Scientist: How does an antibody grip a site where greasy helical side chains lie beside acidic loops? That is the problem posed by protein S100.

Target: MGSELENAMGALISVFHSYSGKEGDKYKLSKKELKDLLQNELGSFLETQKDTESVDKIMHELDENGDGEVDFQEFVVLVATLTVACNTFFWEDS

Starting Fv: VH: QVQLVQSGAEVKKPGSSVKVSCKASGGTSTYSVDSWVRQAPGQGLEYLGWIILALSLPKYNEKFKGRVTITADKSTSTAYMELSSLRSEDTAVYYCARHKPRHDKYEPGGLYWGQGTMVTVSS VL: DVVMTQSPLSLPVTLGQPASISCRSSQSVDPNNGLTGLYWFQQRPGQSPRRLIYKISNRSSGVPDRFSGSGSGTDFTLKISRVEAEDVGVYYCMQAYMGLITFGQGTKLEIK

Predicted structure:
């Protein structure tokens, strides 16, 4: 059994591949796969109204090569950005 | 010191929309989170939503049932809150609050508030 | 949805005496959950709100040590050990829970 941080890293990797492996390129998230991931894994935290518009905004911010898909590195950047924003929101950073 | 400046007071008719801006006077900050809170005359604080500026990703209070839209322009360090289908009950002072991480060299971390924007909805 | 209930709603206090404000949440606060917190805000007459306490018991920068927060589970308390004239205003508890934010009704503190 790994530490909490190791378990969190493992969960992050597993979540990505469980969605990227469903269709198309198994190593990237399509727009549909990203939408499903956000709704199922981050839905209580992210806005779900106008789901297509929100997904388009996220794809635009993360998709460095413009191929319309999100690879694992881009996904990790998303999670890191959310984590830092949450830490800023929940904790005073003086 | 970081100061948040909100757009000026507005008087609106029922059924219209209002868009309030919130701009920092200091340098640009990565990973800032803006919250929007309102306060009707003589009433308590009520949360509207928040946005992660870096990703332009909002989260809304479901009470408003899609009447609120929160957006951001990272290049100008400005956030916006738009409330549509206005009712007399929406008459309130609207505040923005910016949560800034310490890593910004030009601005200390912390929670900063705008001066408030009075929105009056009357026929 | 989370419901935050404060008591009392009106709190007249003699200068120099202690004051205590209670807040009850319908949603338990787990201190080990990094996406959850319990906060206290002060709003002086005519001013924007000011955060006093974050994560149940941590004083924000510049907040005098006469302010303290405590509690666990669903029950939380803000205490002022010796009330000063500048403490007049309305005090709000707030819970953040997985991105959902809820304020209590407010407690108006006045000098009697």
């Amino acid at each position: 059994m790994g530490s909490e941080l190791e378990n969190a890293m493992g969960a992050l990797i597993s979540v990505f591949h469980s969605y990227s492996g469903k269709e198309g390129d198994k190593y990237k998230l399509s727009k549909k796969e990203l939408k499903d991931l956000l709704q199922n894994e981050l839905g209580s935290f992210l806005e779900t109204q106008k789901d297509t518009e929100s997904v388009d905004k996220i794809m635009h911010e993360l998709d460095e090569n413009g191929d319309g898909e999100v690879d694992f590195q881009e996904f990790v950047v998303l999670v890191a950005t959310l984590t830092v924003a949450c830490n800023t929101f929940f904790w005073e950073d003086s | 010191q970081v100061q948040l400046v909100q757009s000026g007071a507005e008087v609106k008719k029922p059924g219209s929309s209002v868009k309030v801006s919130c701009k920092a006077s200091g340098g640009t900050s990565t990973y800032s989170v803006d919250s929007w809170v309102r306060q009707a005359p003589g009433q308590g604080l009520e949360y509207l939503g928040w946005i992660i500026l870096a990703l332009s990703l909002p989260k809304y209070n479901e009470k408003f049932k899609g009447r609120v839209t929160i957006t951001a322009d990272k290049s100008t360090s400005t956030a916006y809150m738009e409330l549509s289908s206005l009712r007399s009950e929406d008459t309130a002072v609207y505040y923005c609050a910016r949560h800034k991480p310490r890593h910004d060299k030009y601005e200390p971390g912390g929670l900063y508030w705008g001066q408030g924007t009075m929105v009056t909805v009357s026929s | 949805d989370v419901v935050m209930t404060q008591s009392p709603l009106s709190l007249p206090v003699t200068l120099g005496q202690p004051a205590s404000i209670s807040c009850r949440s319908s949603q338990s606060v787990d201190p080990n959950n990094g996406l959850t917190g319990l906060y206290w805000f002060q709003q002086r007459p005519g001013q924007s709100p000011r955060r006093l306490i974050y994560k149940i018991s941590n004083r924000s920068s510049g907040v005098p040590d006469r302010f303290s927060g405590s509690g666990s589970g669903t029950d939380f308390t803000l205490k002022i050990s010796r009330v000063e004239a500048e403490d007049v205003g309305v005090y709000y508890c707030m819970q953040a829970y997985m991105g959902l934010i809820t304020f209590g009704q407010g407690t108006k503190l006045e000098i009697k």

Colleague: Every structure and outcome here is computed, with nothing measured in a lab. H: and L: mark the binder's heavy and light chains, and target residues have no prefix. Numbering is sequential along each chain.

Scientist: Would H:R102→Y with L:Y39→L make the binder better?

Colleague: Probably not; it looks worse, so the start remains our template. In CDR-H3, H:R102 rests against D93, whereas tyrosine only grazes W91. In CDR-L1, L:Y39 lies against F90 and hydrogen-bonds to its backbone, while leucine merely brushes F89. The pose also shifts, making blame hard to assign.

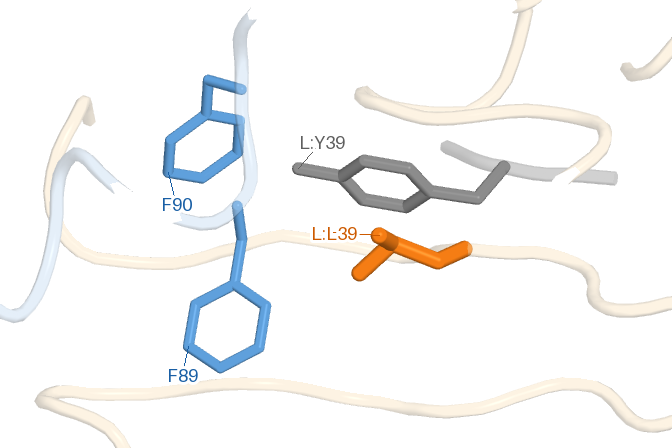
L:Y39→L near F89 and F90, with the old side chain gray, the new one orange and target residues blue. In every panel, a dashed line is a polar contact in that particular model; the text follows the consensus of the predictions, so the two can differ.

Scientist: Does H:D104→N with L:L100→S enhance binding?

Colleague: Yes, predicted binding improves, and this mutant becomes the template. Neither position, in CDR-H3 and CDR-L3 respectively, touches the target steadily before or after. A backbone hydrogen bond appears between H:G109 and D93, so the benefit may be indirect, through loop shape.

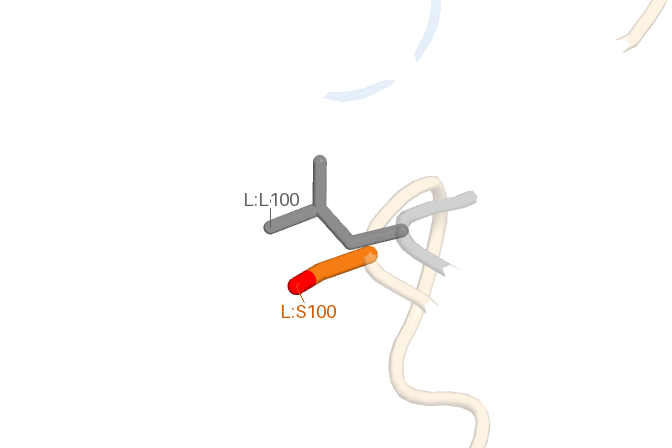
L:L100→S, with no target residue close enough to draw.

Scientist: Is L:Y54→G with L:S60→T better, worse or a tie?

Colleague: A predicted tie, so the template stays. Framework L:Y54 loses its hold on W91 and E92, and threonine in CDR-L2 gives up serine's hydrogen bond to E92. New hydrogen bonds, from the L:G34 backbone to W91 and from L:R51 to the E92 backbone, may compensate.

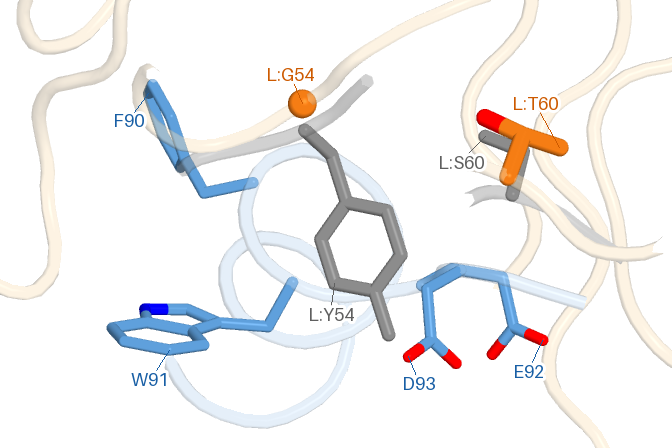
L:Y54→G and L:S60→T beside F90, W91, E92 and D93.

Scientist: H:Y31→L with L:Y39→H: keep or toss?

Colleague: Toss; modelled binding worsens. In CDR-H1, H:Y31 covers T81 and V84, but leucine retains only V84. Histidine still meets F90 yet lacks the backbone hydrogen bond, perhaps because it is shorter than tyrosine. Bonds from H:K59 to S44 and H:Y60 to E47 also disappear.

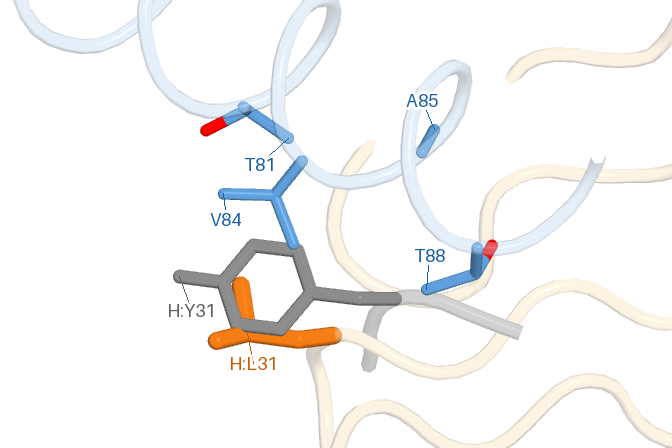
H:Y31→L near T81, V84, A85 and T88.

Scientist: Imagine the template with only L:L35→V and L:Y39→L. How would its affinity compare?

Colleague: Predicted affinity is lower. Both CDR-L1 positions let go of F90: valine keeps only C86, and leucine has no steady contact. Uncovering that aromatic ring and losing the bond to its backbone plausibly explain the drop.

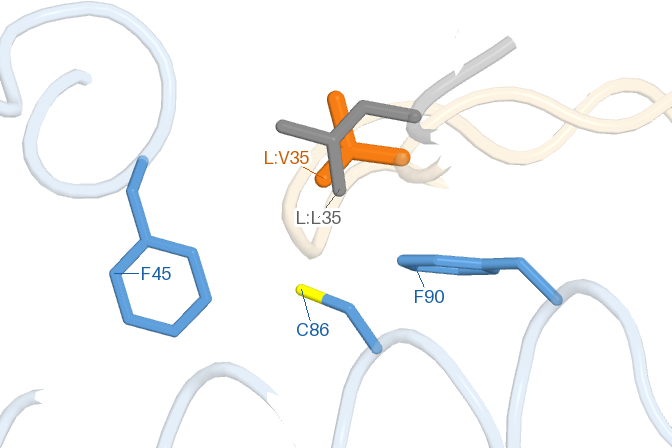
L:L35→V near F45, C86 and F90.

Scientist: Would H:P58→S with L:M98→I improve the binder?

Colleague: Probably, yes, and both join the template. In CDR-L3, isoleucine keeps methionine's contacts with S44 and F45 and adds F90, so its branched shape may fit better between the rings. Serine in CDR-H2, like proline, only skims the target. Nearby, H:K59 gains a hydrogen bond to the L46 backbone, and H:L57 trades I58 for F45. Either mutation could be responsible.

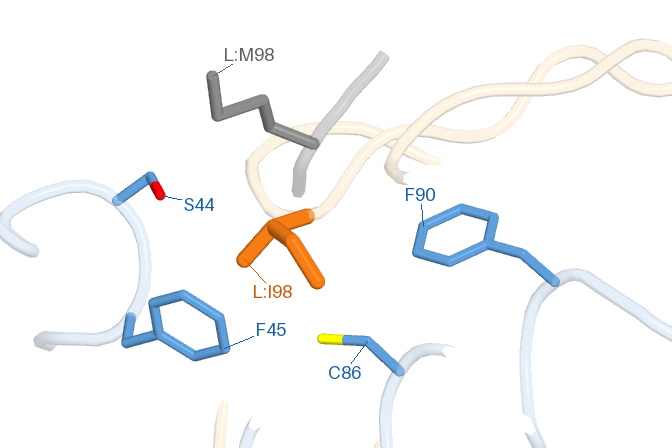
L:M98→I among S44, F45, C86 and F90.

Scientist: Does H:L55→N with L:I98→L strengthen binding?

Colleague: No, predicted binding falls sharply. H:L55 in CDR-H2 nestles against L78, T81 and L82, a largely nonpolar helical patch that polar asparagine hardly engages. Leucine at L:98 keeps S44 but loses F45 and F90, suggesting that shape matters there as well as greasiness.

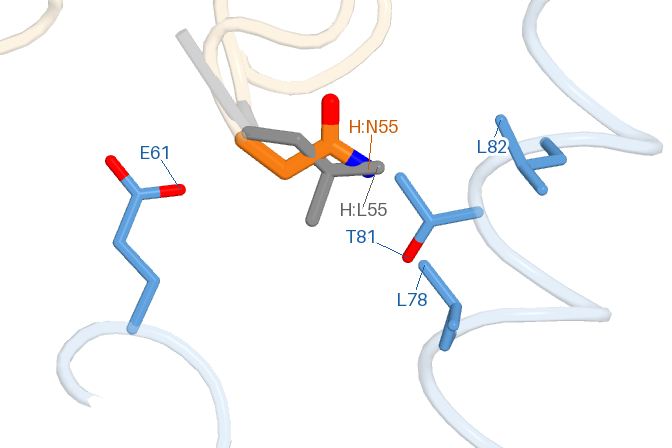
H:L55→N near E61, L78, T81 and L82.

Scientist: How would you tag H:S35→M with H:K59→W: better, worse or tie?

Colleague: Worse, by prediction. In CDR-H1, methionine only brushes F89, as serine does. In CDR-H2, tryptophan replaces lysine's hydrogen bonds to the S44 and L46 backbones with packing and a backbone bond at F45. Its neighbours gain hydrogen bonds, but H:L55 slips off L78, so accommodating the bulk may cost more than it returns.

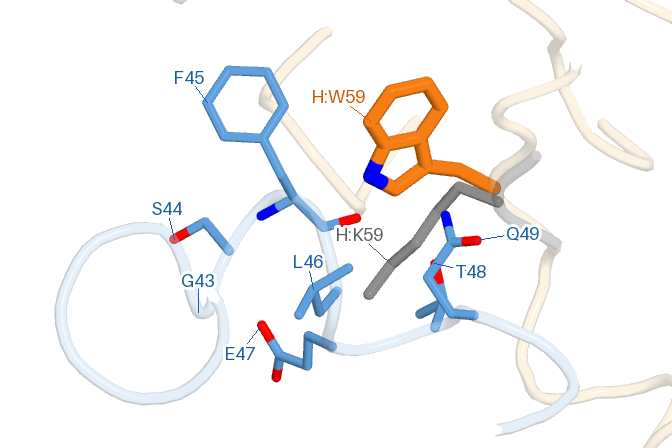
H:K59→W beside the target stretch from G43 to Q49.

Scientist: Do we keep or toss H:G109→V with L:A96→S?

Colleague: Toss; computed binding is far worse. Valine in CDR-H3 touches D93 but loses glycine's backbone hydrogen bond to it, perhaps because a branched residue cannot adopt the same conformation. Serine in CDR-L3 sits more snugly against F89 and F90, yet L:L35 and L:I98 both lose F90.

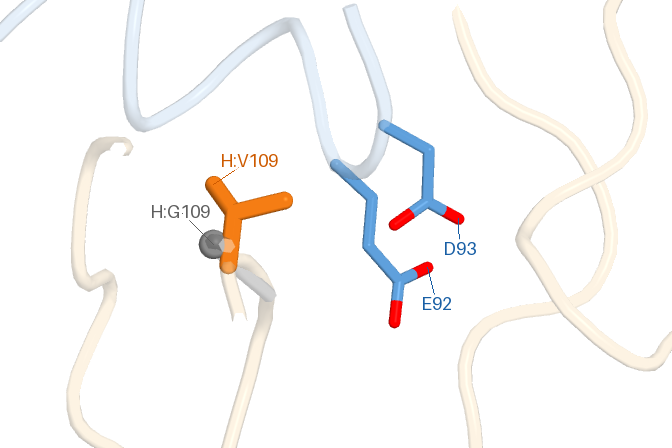
H:G109→V beside E92 and D93.

Scientist: Suppose only L:G34→S and L:I101→G change. What happens to affinity?

Colleague: It is predicted to rise, making this the template. L:34 in CDR-L1 just grazes F90 either way, while glycine in CDR-L3 gives up isoleucine's contact with F89. H:W50 and L:A96 now meet F89, and H:L57 returns from F45 to I58, although H:K59 loses its L46 bond. Removing bulk may let neighbours settle, but the contacts don't clearly explain the gain.

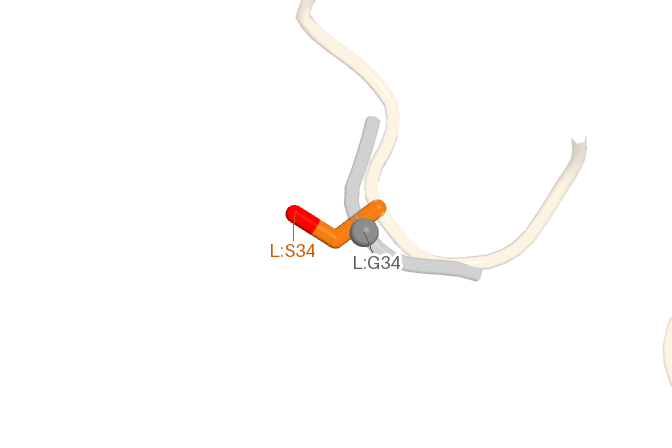
L:G34→S, with no target residue near enough to show.

Scientist: Would L:S60→A with L:I98→F make a better binder?

Colleague: Probably not; it looks far worse. Alanine lacks the hydroxyl that bonds to E92. Phenylalanine keeps S44 and F45 but exchanges F90 for C86. Its ring may crowd the site, since H:W50 loses F45 and H:K59 loses its S44 bond.

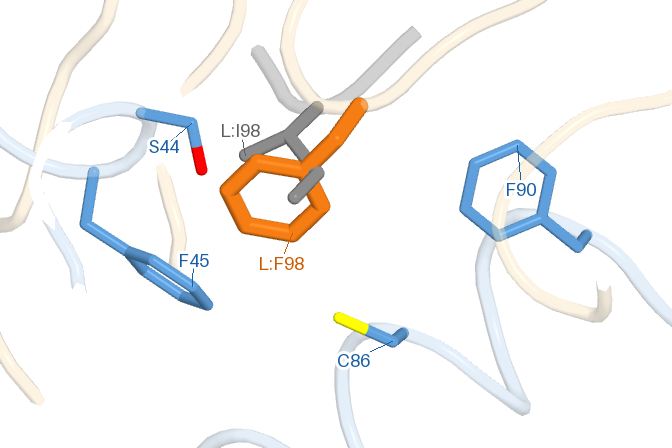
L:I98→F among S44, F45, C86 and F90.

Scientist: Is binding enhanced by H:L57→D with L:Y39→F?

Colleague: No, it is predicted to be much weaker. In CDR-H2, aspartate gives up leucine's packing against I58 and brings a charge near nonpolar side chains, which is probably costly. Phenylalanine contacts F89 and F90 but has no hydroxyl to offer the F90 backbone.

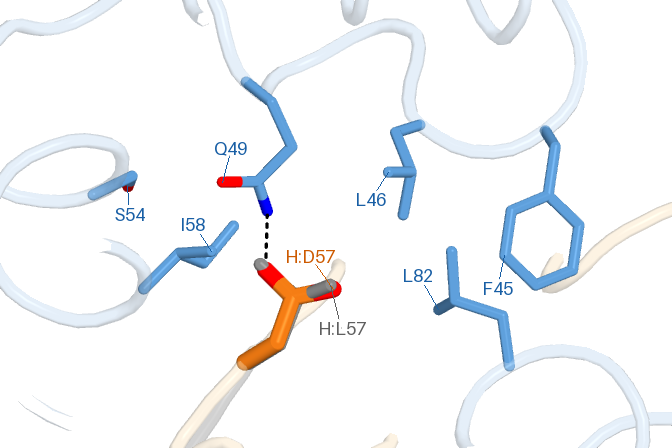
H:L57→D near F45, L46, Q49 and I58.

Scientist: Better, worse or tie for H:T30→E with L:S34→P?

Colleague: A computed tie, so neither is carried forward. H:30 in CDR-H1 has no steady contact as either residue, and proline at L:34 only skims F90 and W91. Both positions appear peripheral, which may explain the tolerance.

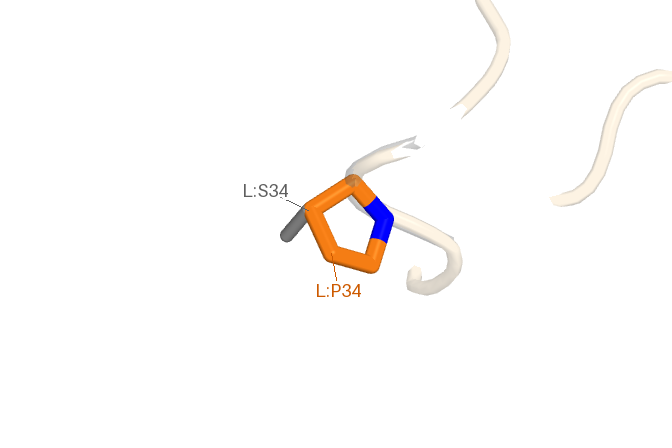
L:S34→P, with no target residue within drawing range.

Scientist: H:K59→Y with L:Y97→I: keep or toss?

Colleague: Toss; binding is expected to weaken. Tyrosine at H:59 leans on L46 and E47 but, like tryptophan, forfeits the S44 backbone bond. L:97 in CDR-L3 stays at the fringe of F89 and F90, so losing lysine is the likelier cause, though it isn't isolated.

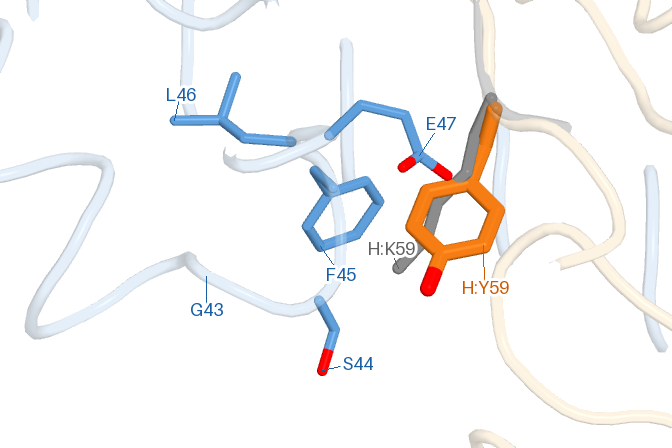
H:K59→Y beside the target stretch from G43 to E47.

Scientist: Picture a mutant with L:T36→S and L:I98→G. How does its affinity compare with the template's?

Colleague: Lower, in the prediction. L:36 in CDR-L1 scarcely reaches F90 either way. Glycine removes the side chain lying against S44, F45 and F90, probably leaving a gap, and H:K59 moves from S44 to L46.

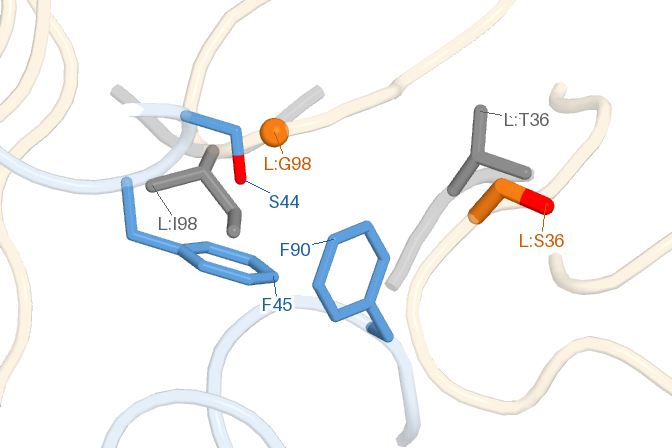
L:I98→G and L:T36→S near S44, F45 and F90.

Scientist: Which design is best overall?

Colleague: The template carrying H:P58→S, H:D104→N, L:G34→S, L:M98→I, L:L100→S and L:I101→G. It is predicted to be far better than the start, with a confidently modelled interface.

Its sequence: VH: QVQLVQSGAEVKKPGSSVKVSCKASGGTSTYSVDSWVRQAPGQGLEYLGWIILALSLSKYNEKFKGRVTITADKSTSTAYMELSSLRSEDTAVYYCARHKPRHNKYEPGGLYWGQGTMVTVSS VL: DVVMTQSPLSLPVTLGQPASISCRSSQSVDPNNSLTGLYWFQQRPGQSPRRLIYKISNRSSGVPDRFSGSGSGTDFTLKISRVEAEDVGVYYCMQAYIGSGTFGQGTKLEIK

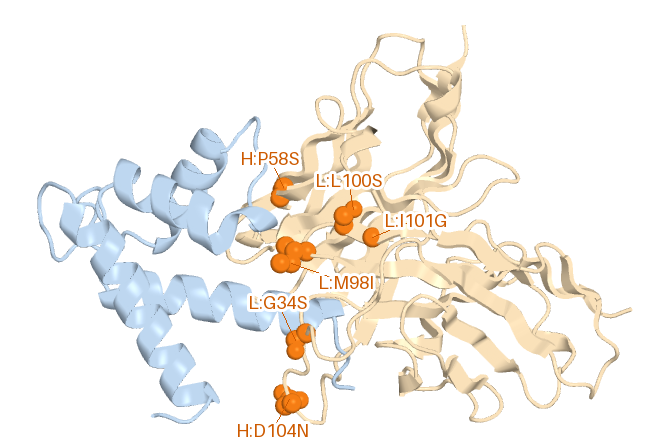
The whole final complex, with the target pale blue, the binder pale orange and side chains that differ from the start as orange spheres.

Scientist: So what does this target want from a binder?

Colleague: The mutations come in pairs, so individual preferences are inferences. The predictions favor nonpolar cover for the helices: H:Y31 on T81 and V84, H:W50 on F45 and F89, H:L55 on L78 and L82, and H:L57 on I58. Around F90, they favor leucine at L:35, isoleucine at L:98 and tyrosine at L:39, whose backbone bond none of its replacements keeps.

Polar contacts frame that core. H:K59 bonds to the S44 backbone, glycine at H:109 pairs its backbone with that of D93, and H:K74 and L:R51 form salt bridges with E61 and E92. H:30 and L:34 look tolerant, and L:101 can be small.

The predictions argue against polar or charged residues at H:55 and H:57, aromatics at H:59, branching at H:109, and either a ring or a gap at L:98.